# Side-chain recognition between a minibinder and an actinomycete carrier domain-containing protein

The target is a carrier domain-containing protein from Actinomycetes.

Target sequence: MTMATLNDVKWYITETFAPDIGPDELPEDIDLNATGILTSVSTVQLLGWCGRTFRVPINSLAIDPEQLRTPLSIAEFIDAHRTDTQLEKGE

Starting minibinder sequence: NRLKRIVRRVYRRLLRFVRRLAGEDPELARALRRFAREQSRLMMEAAADIFPHEGDNPENDAEAAPFEEWLYNFFARFIRQVARRVRRRQRNA

The two are predicted to dock like this:
């Protein structure tokens, strides 16, 4: 996991779901469900962003809801499964 | 698409929940059904627009059961909040 991923997650969440909050103001361990920042719609949108931006294989992963609770856990989820930093695959 | 299948199952379950929550209040039932349908439509668009098609295998959907249950509970909580708002408006009208 890198701080760059965490910063990207904070940026995406604030720009997309909480525009009144700057990315630096979003604590890495805030509970996104309890605060209402993530809803059912925004959770699906977030997963799609992970797939597009980091090539996370959303259709084949077993997604544990605990991995989506905080900006930090989302960043860890992305880094554990992203495939965008590998050499381009010729599939 | 696994996420689309999850959203469909969640939506069907939520309609049963809305019937229980609204009871014999047809205005509340109508408002909650409208909300659930619109939110489900948005989730379907997000799932369809975002996920590339890639050897999707429905037989492995059981792996998503914890996420599906979580999504349902999260959505149900949101529906309860909407119900409280509608009931508040009914009292103030």
């Amino acid at each position: 996991m890198t701080m760059a991923t965490l910063n990207d997650v904070k940026w995406y969440i604030t720009e997309t779901f909480a525009p009144d909050i700057g990315p630096d103001e979003l604590p890495e361990d805030i509970d996104l469900n309890a605060t209402g920042i993530l809803t059912s719609v925004s959770t699906v949108q977030l997963l799609g962003w992970c797939g597009r931006t980091f090539r996370v294989p959303i259709n084949s992963l077993a997604i544990d809801p605990e991995q989506l609770r905080t900006p930090l856990s989302i960043a860890e989820f992305i880094d554990a499964h992203r495939t965008d930093t590998q050499l381009e695959k010729g599939e | 698409n696994r996420l689309k299948r999850i959203v469909r199952r969640v939506y069907r379950r939520l309609l049963r929940f809305v019937r229980r929550l609204a009871g014999e209040d047809p205005e509340l039932a109508r408002a909650l059904r409208r909300f659930a349908r619109e939110q489900s439509r948005l989730m379907m668009e997000a799932a369809a627009d975002i996920f590339p098609h890639e050897g999707d295998n429905p037989e492995n959907d059981a792996e998503a059961a914890p996420f599906e249950e979580w999504l349902y509970n999260f959505f149900a909580r949101f529906i309860r909040q909407v119900a409280r708002r509608v009931r508040r408006r009914q009292r103030n009208a």

All structures and binding effects described here are inferred by computation, not observed in experiments.

## 1. Leu3→Met/Ala48→Asp

Predicted affinity for the Leu3→Met/Ala48→Asp variant stays about the same. In the binder's first helix, Leu3 rests against target Val44, and methionine, similarly hydrophobic but more flexible, does likewise. Position 48, in the second helix, has no lasting contact as alanine or aspartate. Elsewhere, the backbone of binder Phe51 gains a hydrogen bond to target Asn59 and binder Glu63 meets target Ala62, without net benefit. The starting design remains the parent, the best design so far, on which the next trial builds.

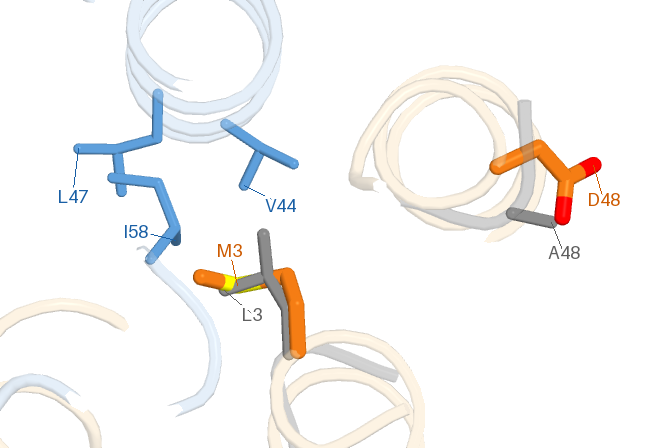
Leu3→Met/Ala48→Asp with target Val44, Leu47 and Ile58, showing old side chains in gray, new ones in orange and target residues in blue. Each close-up shows one of several predicted models, with close polar atoms joined by dashes; a bond that most other predictions lack is treated as absent in the text.

## 2. Leu3→Tyr/Gln39→Ile/Phe75→Leu

Applied to this binder, Leu3→Tyr/Gln39→Ile/Phe75→Leu is predicted to be highly detrimental to binding. In the parent, Leu3, Gln39 and Phe75 sit on separate helices and touch target Val44, Val41 and Ser40, respectively. The variant cannot be placed reliably on the target, so its contacts are unknown. Tyrosine may be too bulky for position 3, but any of the substitutions could be responsible, and none is kept.

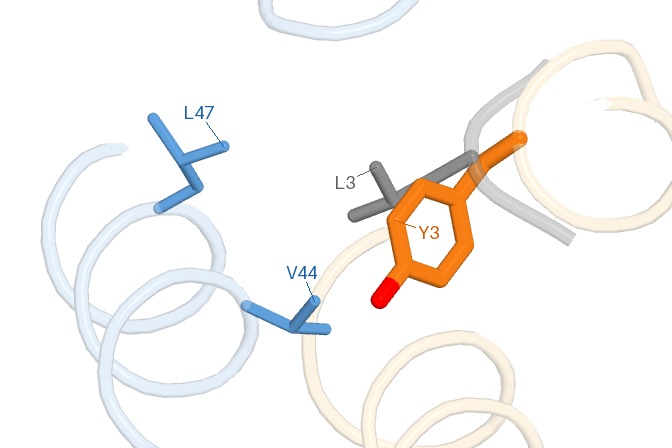
Leu3→Tyr with target Val44 and Leu47, the variant superimposed on the parent's pose.

## 3. Phe78→Gln

For Phe78→Gln, the computed verdict is improved binding. Phe78, in the binder's third helix, lies against target Thr39, whereas glutamine hydrogen-bonds to the backbone and side chain of target Ser40. An amide probably suits this polar patch because it can pair with groups that a phenyl ring only covers. Farther away, binder Arg2 and Leu3 gain hydrogen bonds with target Ile58 and Asn59, and binder Asp49 settles against target Arg52. The variant becomes the parent.

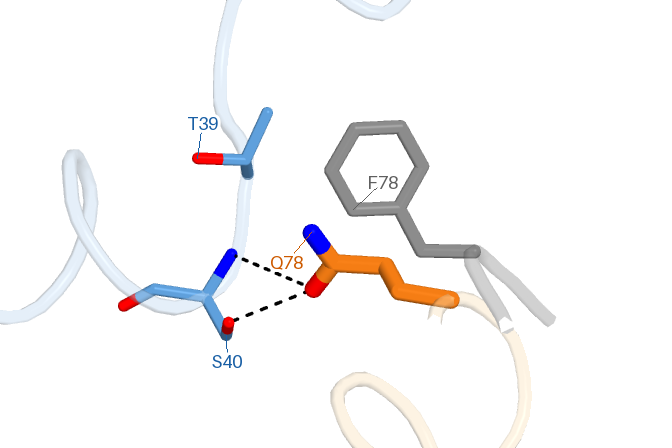
Phe78→Gln with target Thr39 and Ser40.

## 4. Asn60→Asp

In the presence of Asn60→Asp, modelled binding appears essentially unaffected. Asn60, in the binder's third helix, leans on target Ser60, while aspartate finds no steady partner. The hydrogen bonds just gained by binder Arg2 and Leu3 also disappear, which suggests that they contribute little. The parent keeps Asn60.

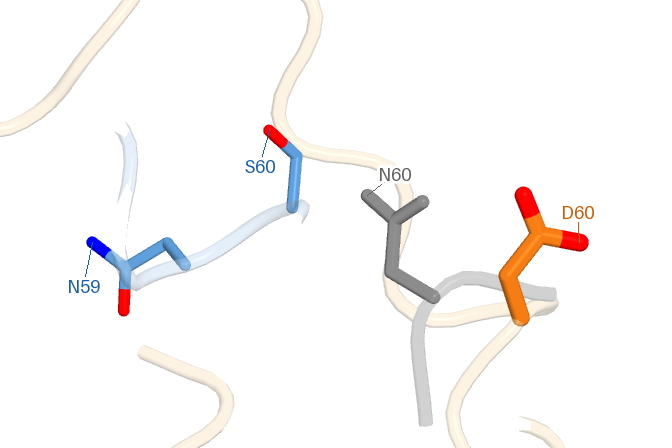
Asn60→Asp with target Asn59 and Ser60.

## 5. Asp49→Glu/His53→Ser

Predicted affinity for the Asp49→Glu/His53→Ser variant goes up. Asp49, at the end of the binder's second helix, forms a salt bridge with target Arg52, and glutamate preserves it. In the following loop, His53 has no stable contact, and serine only grazes target Asn59. Binder Phe51 loses its contact with target Arg55.

The longer acid may reach the arginine more comfortably, but the contacts do not clearly explain the gain or assign it to either substitution. Both are carried forward.

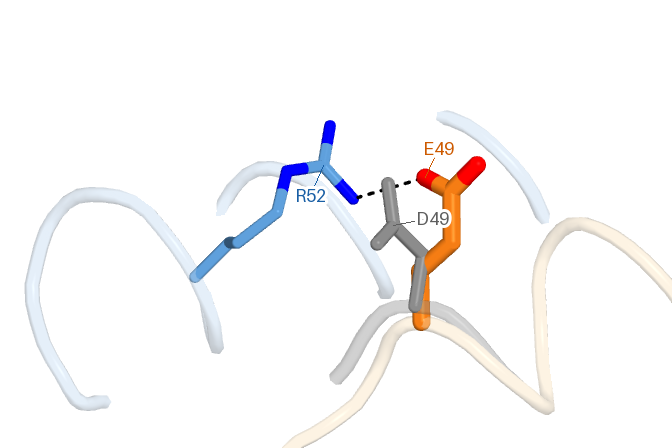
Asp49→Glu with target Arg52.

## 6. Gln39→Tyr

Gln39→Tyr is predicted to be severely detrimental to binding. The parent's glutamine, in the second helix, lies against target Val41, but the variant yields no trustworthy binding arrangement. A rigid aromatic ring may not fit where a slender, flexible side chain does. The large loss in trial 2, which included branched isoleucine here, is compatible with that reading. Gln39 stays.

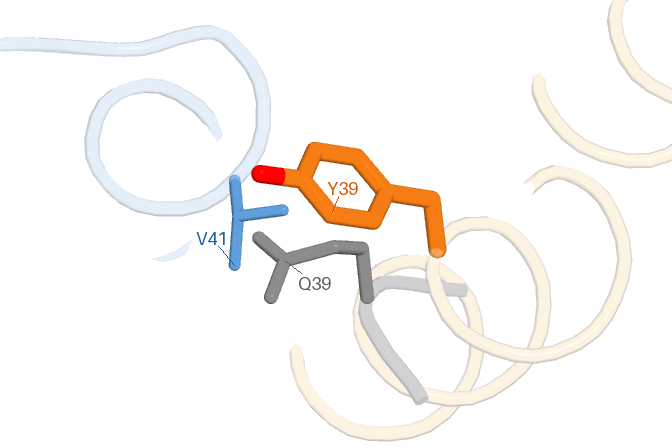
Gln39→Tyr with target Val41.

## 7. Phe51→Pro/Phe74→Asp

The computed verdict on Phe51→Pro/Phe74→Asp is stronger binding. Binder loop residue Phe51 has no persistent contact in this parent, whereas proline fits against target Gly51 and may stiffen the loop. In the third helix, Phe74 covers target Leu38, Thr39 and Ser40. Aspartate stays against Thr39 and Ser40 and accepts a hydrogen bond from the Ser40 backbone.

Binder Leu3, Ser53 and Trp70 gain contacts with target Leu47, Pro57 and Ser40, respectively. Meanwhile, binder Phe75 eases away from target Ser40, and binder Arg2 and Gln78 lose their bonds to the backbones of target Ile58 and Ser40. The exchange of a ring for a polar group echoes trial 3, although the proline may matter as much. Both substitutions enter the parent.

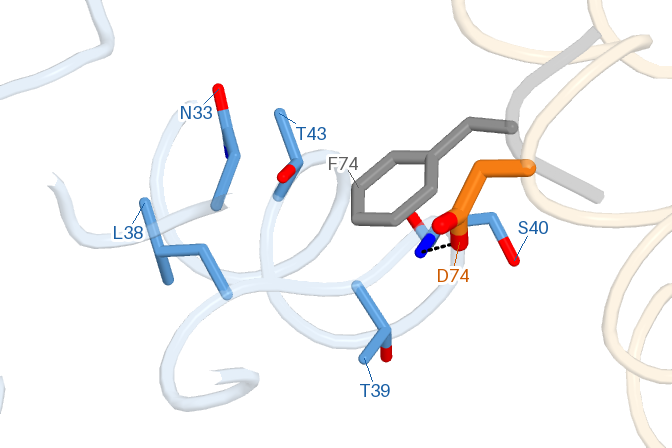
Phe74→Asp with target Asn33, Leu38, Thr39, Ser40 and Thr43.

## 8. Ser53→Asn/Gln78→Tyr

With Ser53→Asn/Gln78→Tyr, modelled binding appears diminished. In the binder loop, asparagine keeps serine's contact with target Pro57 and adds hydrogen bonds to target Ser60 and the Asn59 backbone. Tyrosine at 78 gives up glutamine's hydrogen bond to target Ser40 and rests on Thr39, as phenylalanine originally does. Binder Asn1 also loses its bond to target Asn59, and binder Asp74 its packing against target Thr39.

Given trial 3, restoring a ring at 78 is the likelier cause, though this pair does not isolate it. The parent is retained.

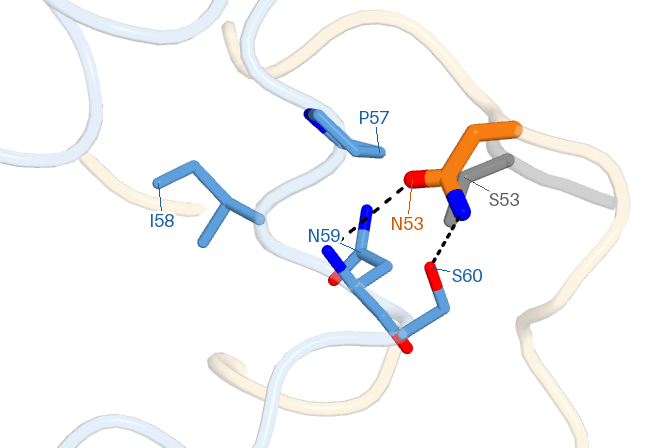
Ser53→Asn with target Pro57, Ile58, Asn59 and Ser60.

## 9. Phe67→Trp

Predicted affinity for the Phe67→Trp variant goes down. Phe67, in the binder's third helix, occupies a largely hydrophobic surface formed by target Thr43, Leu47 and Ile63. Tryptophan keeps these partners and extends to Val44 and Pro65. Binder Arg2 gains a bond to the target Asn59 backbone, but binder Asn1 and Ser53 lose their interactions with target Asn59 and Pro57. The larger ring may disturb the binder's seating even as it touches more of the target. Phe67 stays.

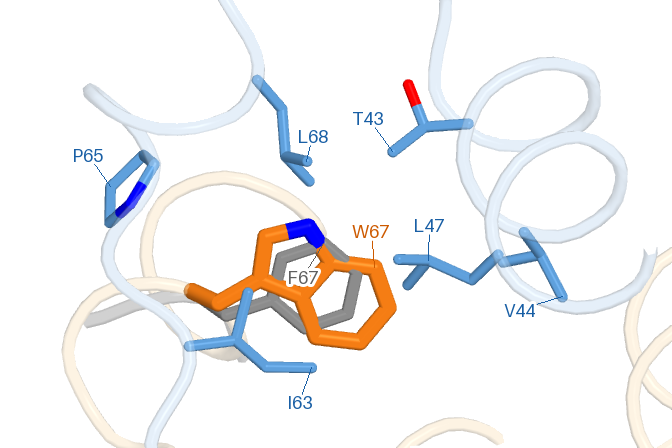
Phe67→Trp with target Thr43, Val44, Leu47, Ile63, Pro65 and Leu68.

## 10. Asn1→Trp

Applied to the parent, Asn1→Trp is predicted to weaken binding. The binder's N-terminal asparagine both touches and hydrogen-bonds to target Asn59, whereas tryptophan only touches it. Binder Arg2, Leu3 and Ser53 also lose contact with target Ser60, Leu47 and Pro57, respectively. Bulk beside this polar target loop seems to unsettle the neighboring packing, and the substitution is dropped.

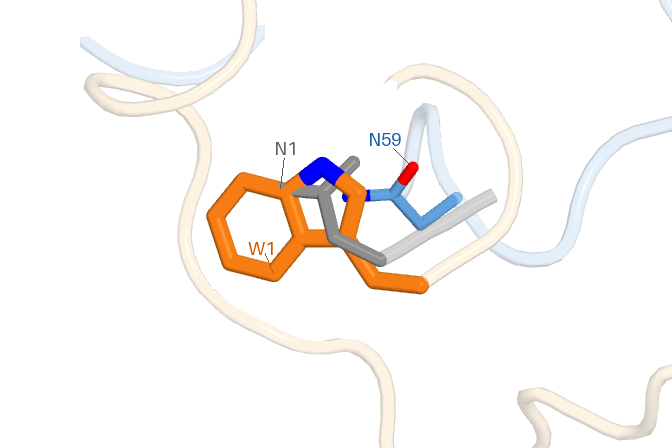
Asn1→Trp with target Asn59.

## 11. Gly55→Ser

For Gly55→Ser, the computed verdict is roughly steady binding. This binder loop glycine only brushes target Asn59 and Ser60, and serine makes no consistent contact. Binder Arg2 gains hydrogen bonds to the target backbone at Ile58 and Asn59, while binder Leu3, Ser53 and Asp56 lose some packing. These shifts either cancel or matter little, and the parent is unchanged.

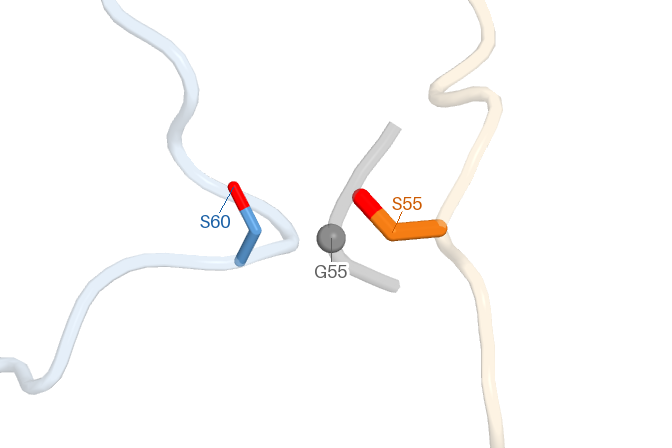
Gly55→Ser with target Ser60.

## 12. Asp74→Glu

In the presence of Asp74→Glu, predicted binding appears largely unaffected. Both acids reach from the binder's third helix to target Thr39 and Ser40, but the longer glutamate hydrogen-bonds to target Asn33 instead of the Ser40 backbone. Binder Phe75 gains contact with that serine as binder Trp70 loses it. The site seems to offer a polar partner to an acid of either length. Asp74 is retained.

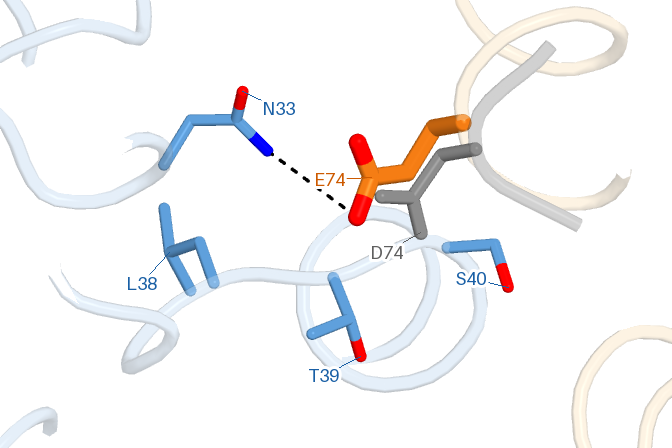
Asp74→Glu with target Asn33, Leu38, Thr39 and Ser40.

## 13. Glu49→Leu/Leu71→Tyr

Predicted affinity for the Glu49→Leu/Leu71→Tyr variant falls sharply. Leucine at binder position 49 cannot form glutamate's salt bridge and scarcely reaches target Arg52. In the third helix, Leu71 spans target Ser40 and Val44, whereas tyrosine keeps only Ser40. The binder loop gains contacts at Pro51 and Ser53, but binder Asn1, Leu3 and Gln39 lose interactions with target Asn59, Leu47 and Val41.

Lost charge pairing and poorer hydrophobic fit are both plausible causes, and their shares cannot be separated. Neither substitution is kept.

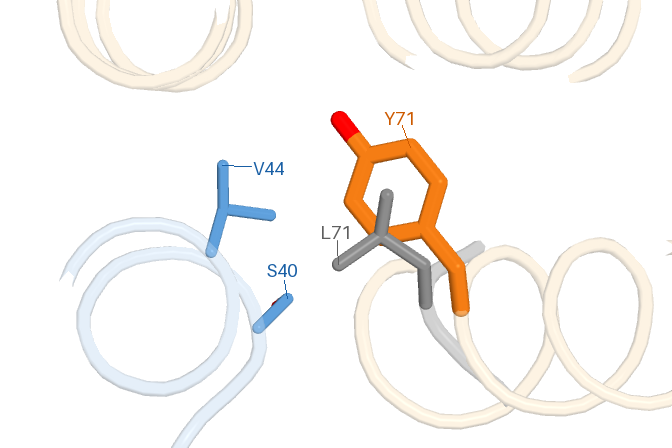
Leu71→Tyr with target Ser40 and Val44.

## 14. Phe75→Thr

Applied to this binder, Phe75→Thr is predicted to be beneficial for binding. The parent's phenylalanine, in the third helix, makes only glancing contact with target Ser40, while threonine's hydroxyl hydrogen-bonds to it. Binder Pro51 also comes against target Arg52. As at position 78, a single substitution suggests that this serine is better served by a polar partner than by a ring. Thr75 joins the parent.

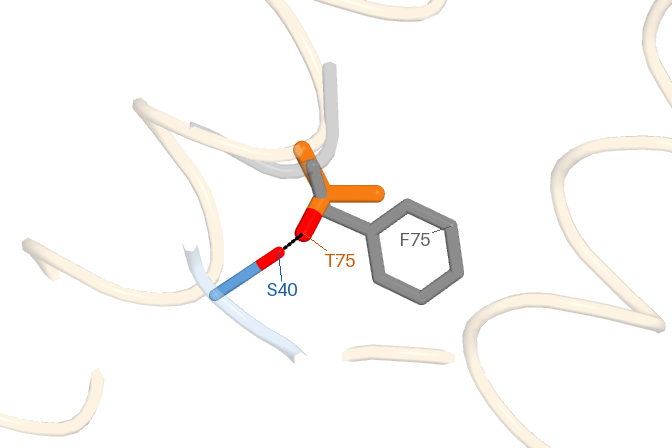
Phe75→Thr with target Ser40.

## 15. Phe67→Trp alongside Thr75

The computed verdict on Phe67→Trp in the new parent is weaker binding. Tryptophan keeps target Thr43 and Leu47 but exchanges Ile63 for Leu68, and binder Pro51 parts from target Arg52. The contacts differ from those in trial 9 while the outcome is the same, which points to a poor fit of the indole ring more than to any one lost contact. Phe67 again stays.

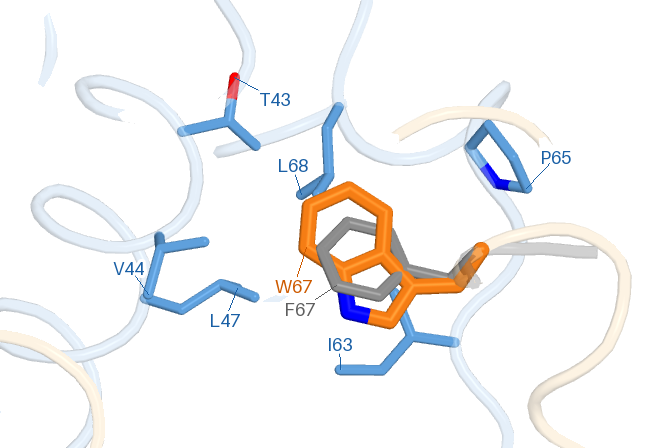
Phe67→Trp with target Thr43, Val44, Leu47, Ile63, Pro65 and Leu68.

## 16. Asn1→Ser/Leu3→Met/Glu54→Pro

With Asn1→Ser/Leu3→Met/Glu54→Pro, modelled binding appears enhanced. Binder residue 1 skims target Asn59 before and after, and Met3 reproduces leucine's packing against target Val44 and its backbone hydrogen bond to Asn59. Loop position 54 has no steady contact in either form, and binder Ile50 loses touch with target Gly48.

These contacts do not explain the gain. Proline may preorganize the loop, but its effect is not isolated. All three substitutions are carried forward.

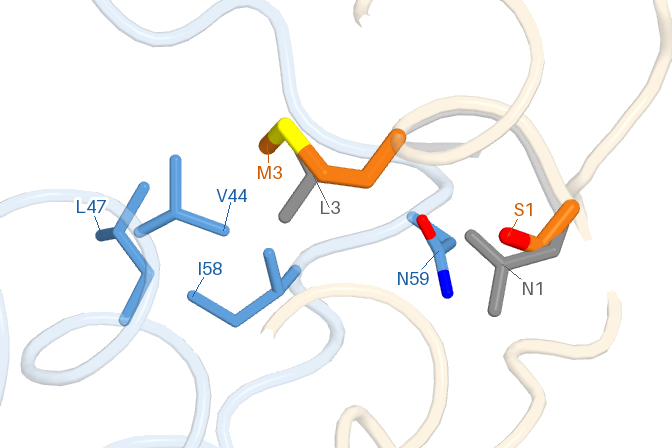
Asn1→Ser/Leu3→Met with target Val44, Leu47, Ile58 and Asn59.

## 17. Leu42→Phe/Ala46→His/Phe67→Val

Predicted affinity for the Leu42→Phe/Ala46→His/Phe67→Val variant is about unchanged. In the binder's second helix, Phe42 keeps leucine's contact with target Val41. His46 keeps alanine's contacts with target Val44 and Gln45 and adds a hydrogen bond to the latter. Valine at 67 surrenders phenylalanine's packing against target Thr43, Leu47 and Ile63, only just reaching Ile63 and Pro65. Binder Asp74 gains packing at target Thr39 and Ser40, while binder Gln78 loses its bond to that serine. Gains may offset losses, so no single substitution can be called neutral. The parent stands.

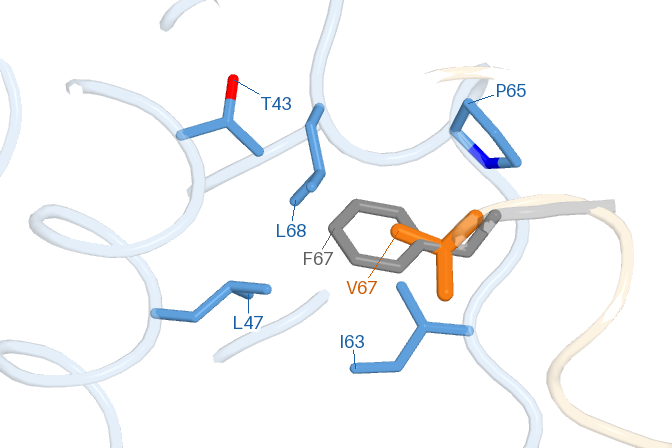
Phe67→Val with target Thr43, Leu47, Ile63, Pro65 and Leu68.

## The resulting design and the target's preferences

The best design overall comes from trial 16. It carries Asn1→Ser/Leu3→Met/Asp49→Glu/Phe51→Pro/His53→Ser/Glu54→Pro/Phe74→Asp/Phe75→Thr/Phe78→Gln and is predicted to bind far better than the starting design, through a confidently modelled interface.

Final sequence: SRMKRIVRRVYRRLLRFVRRLAGEDPELARALRRFAREQSRLMMEAAAEIPPSPGDNPENDAEAAPFEEWLYNDTARQIRQVARRVRRRQRNA

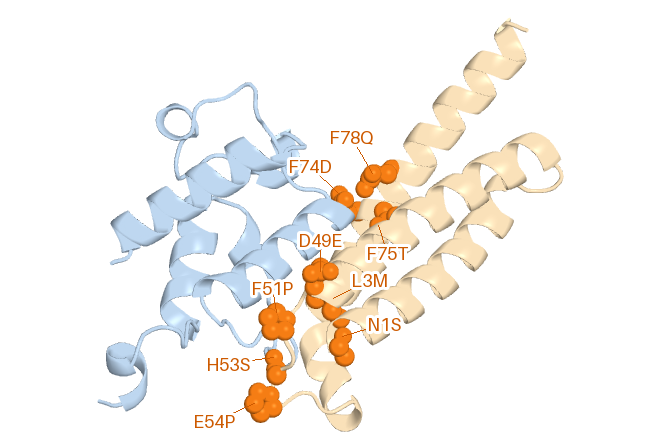
The whole final complex, with the target in pale blue, the binder in pale orange and side chains that differ from the start as orange spheres.

The predictions favor a hydrophobic center with polar edges. Binder Met3 (or leucine), Leu42, Met43, Ala46 and Leu71 cover target Val41 and Val44, while binder Phe67 and Trp70 cover the surface around target Thr43, Leu47, Ile63 and Pro65. Around target Ser40, the models prefer hydrogen-bonding side chains: aspartate or glutamate at binder position 74, threonine at 75 and glutamine at 78. The last two have the most direct support, each from a single substitution.

Binder Arg2 and the loop bearing Pro51, Ser53 and Pro54 line the target stretch from Pro57 to Leu61, although those loop substitutions are favored only in combinations. Glutamine at binder position 39 and an acid at 49, near target Arg52, also appear worth keeping, even though neither is among the final model's main contacts.

The predictions disfavor tryptophan at binder positions 1 and 67, tyrosine at 39 and possibly at 3 and 71, and aromatic rings at 75 and 78. They favor side chains that match the local size and polarity of the target over those that simply touch more of it.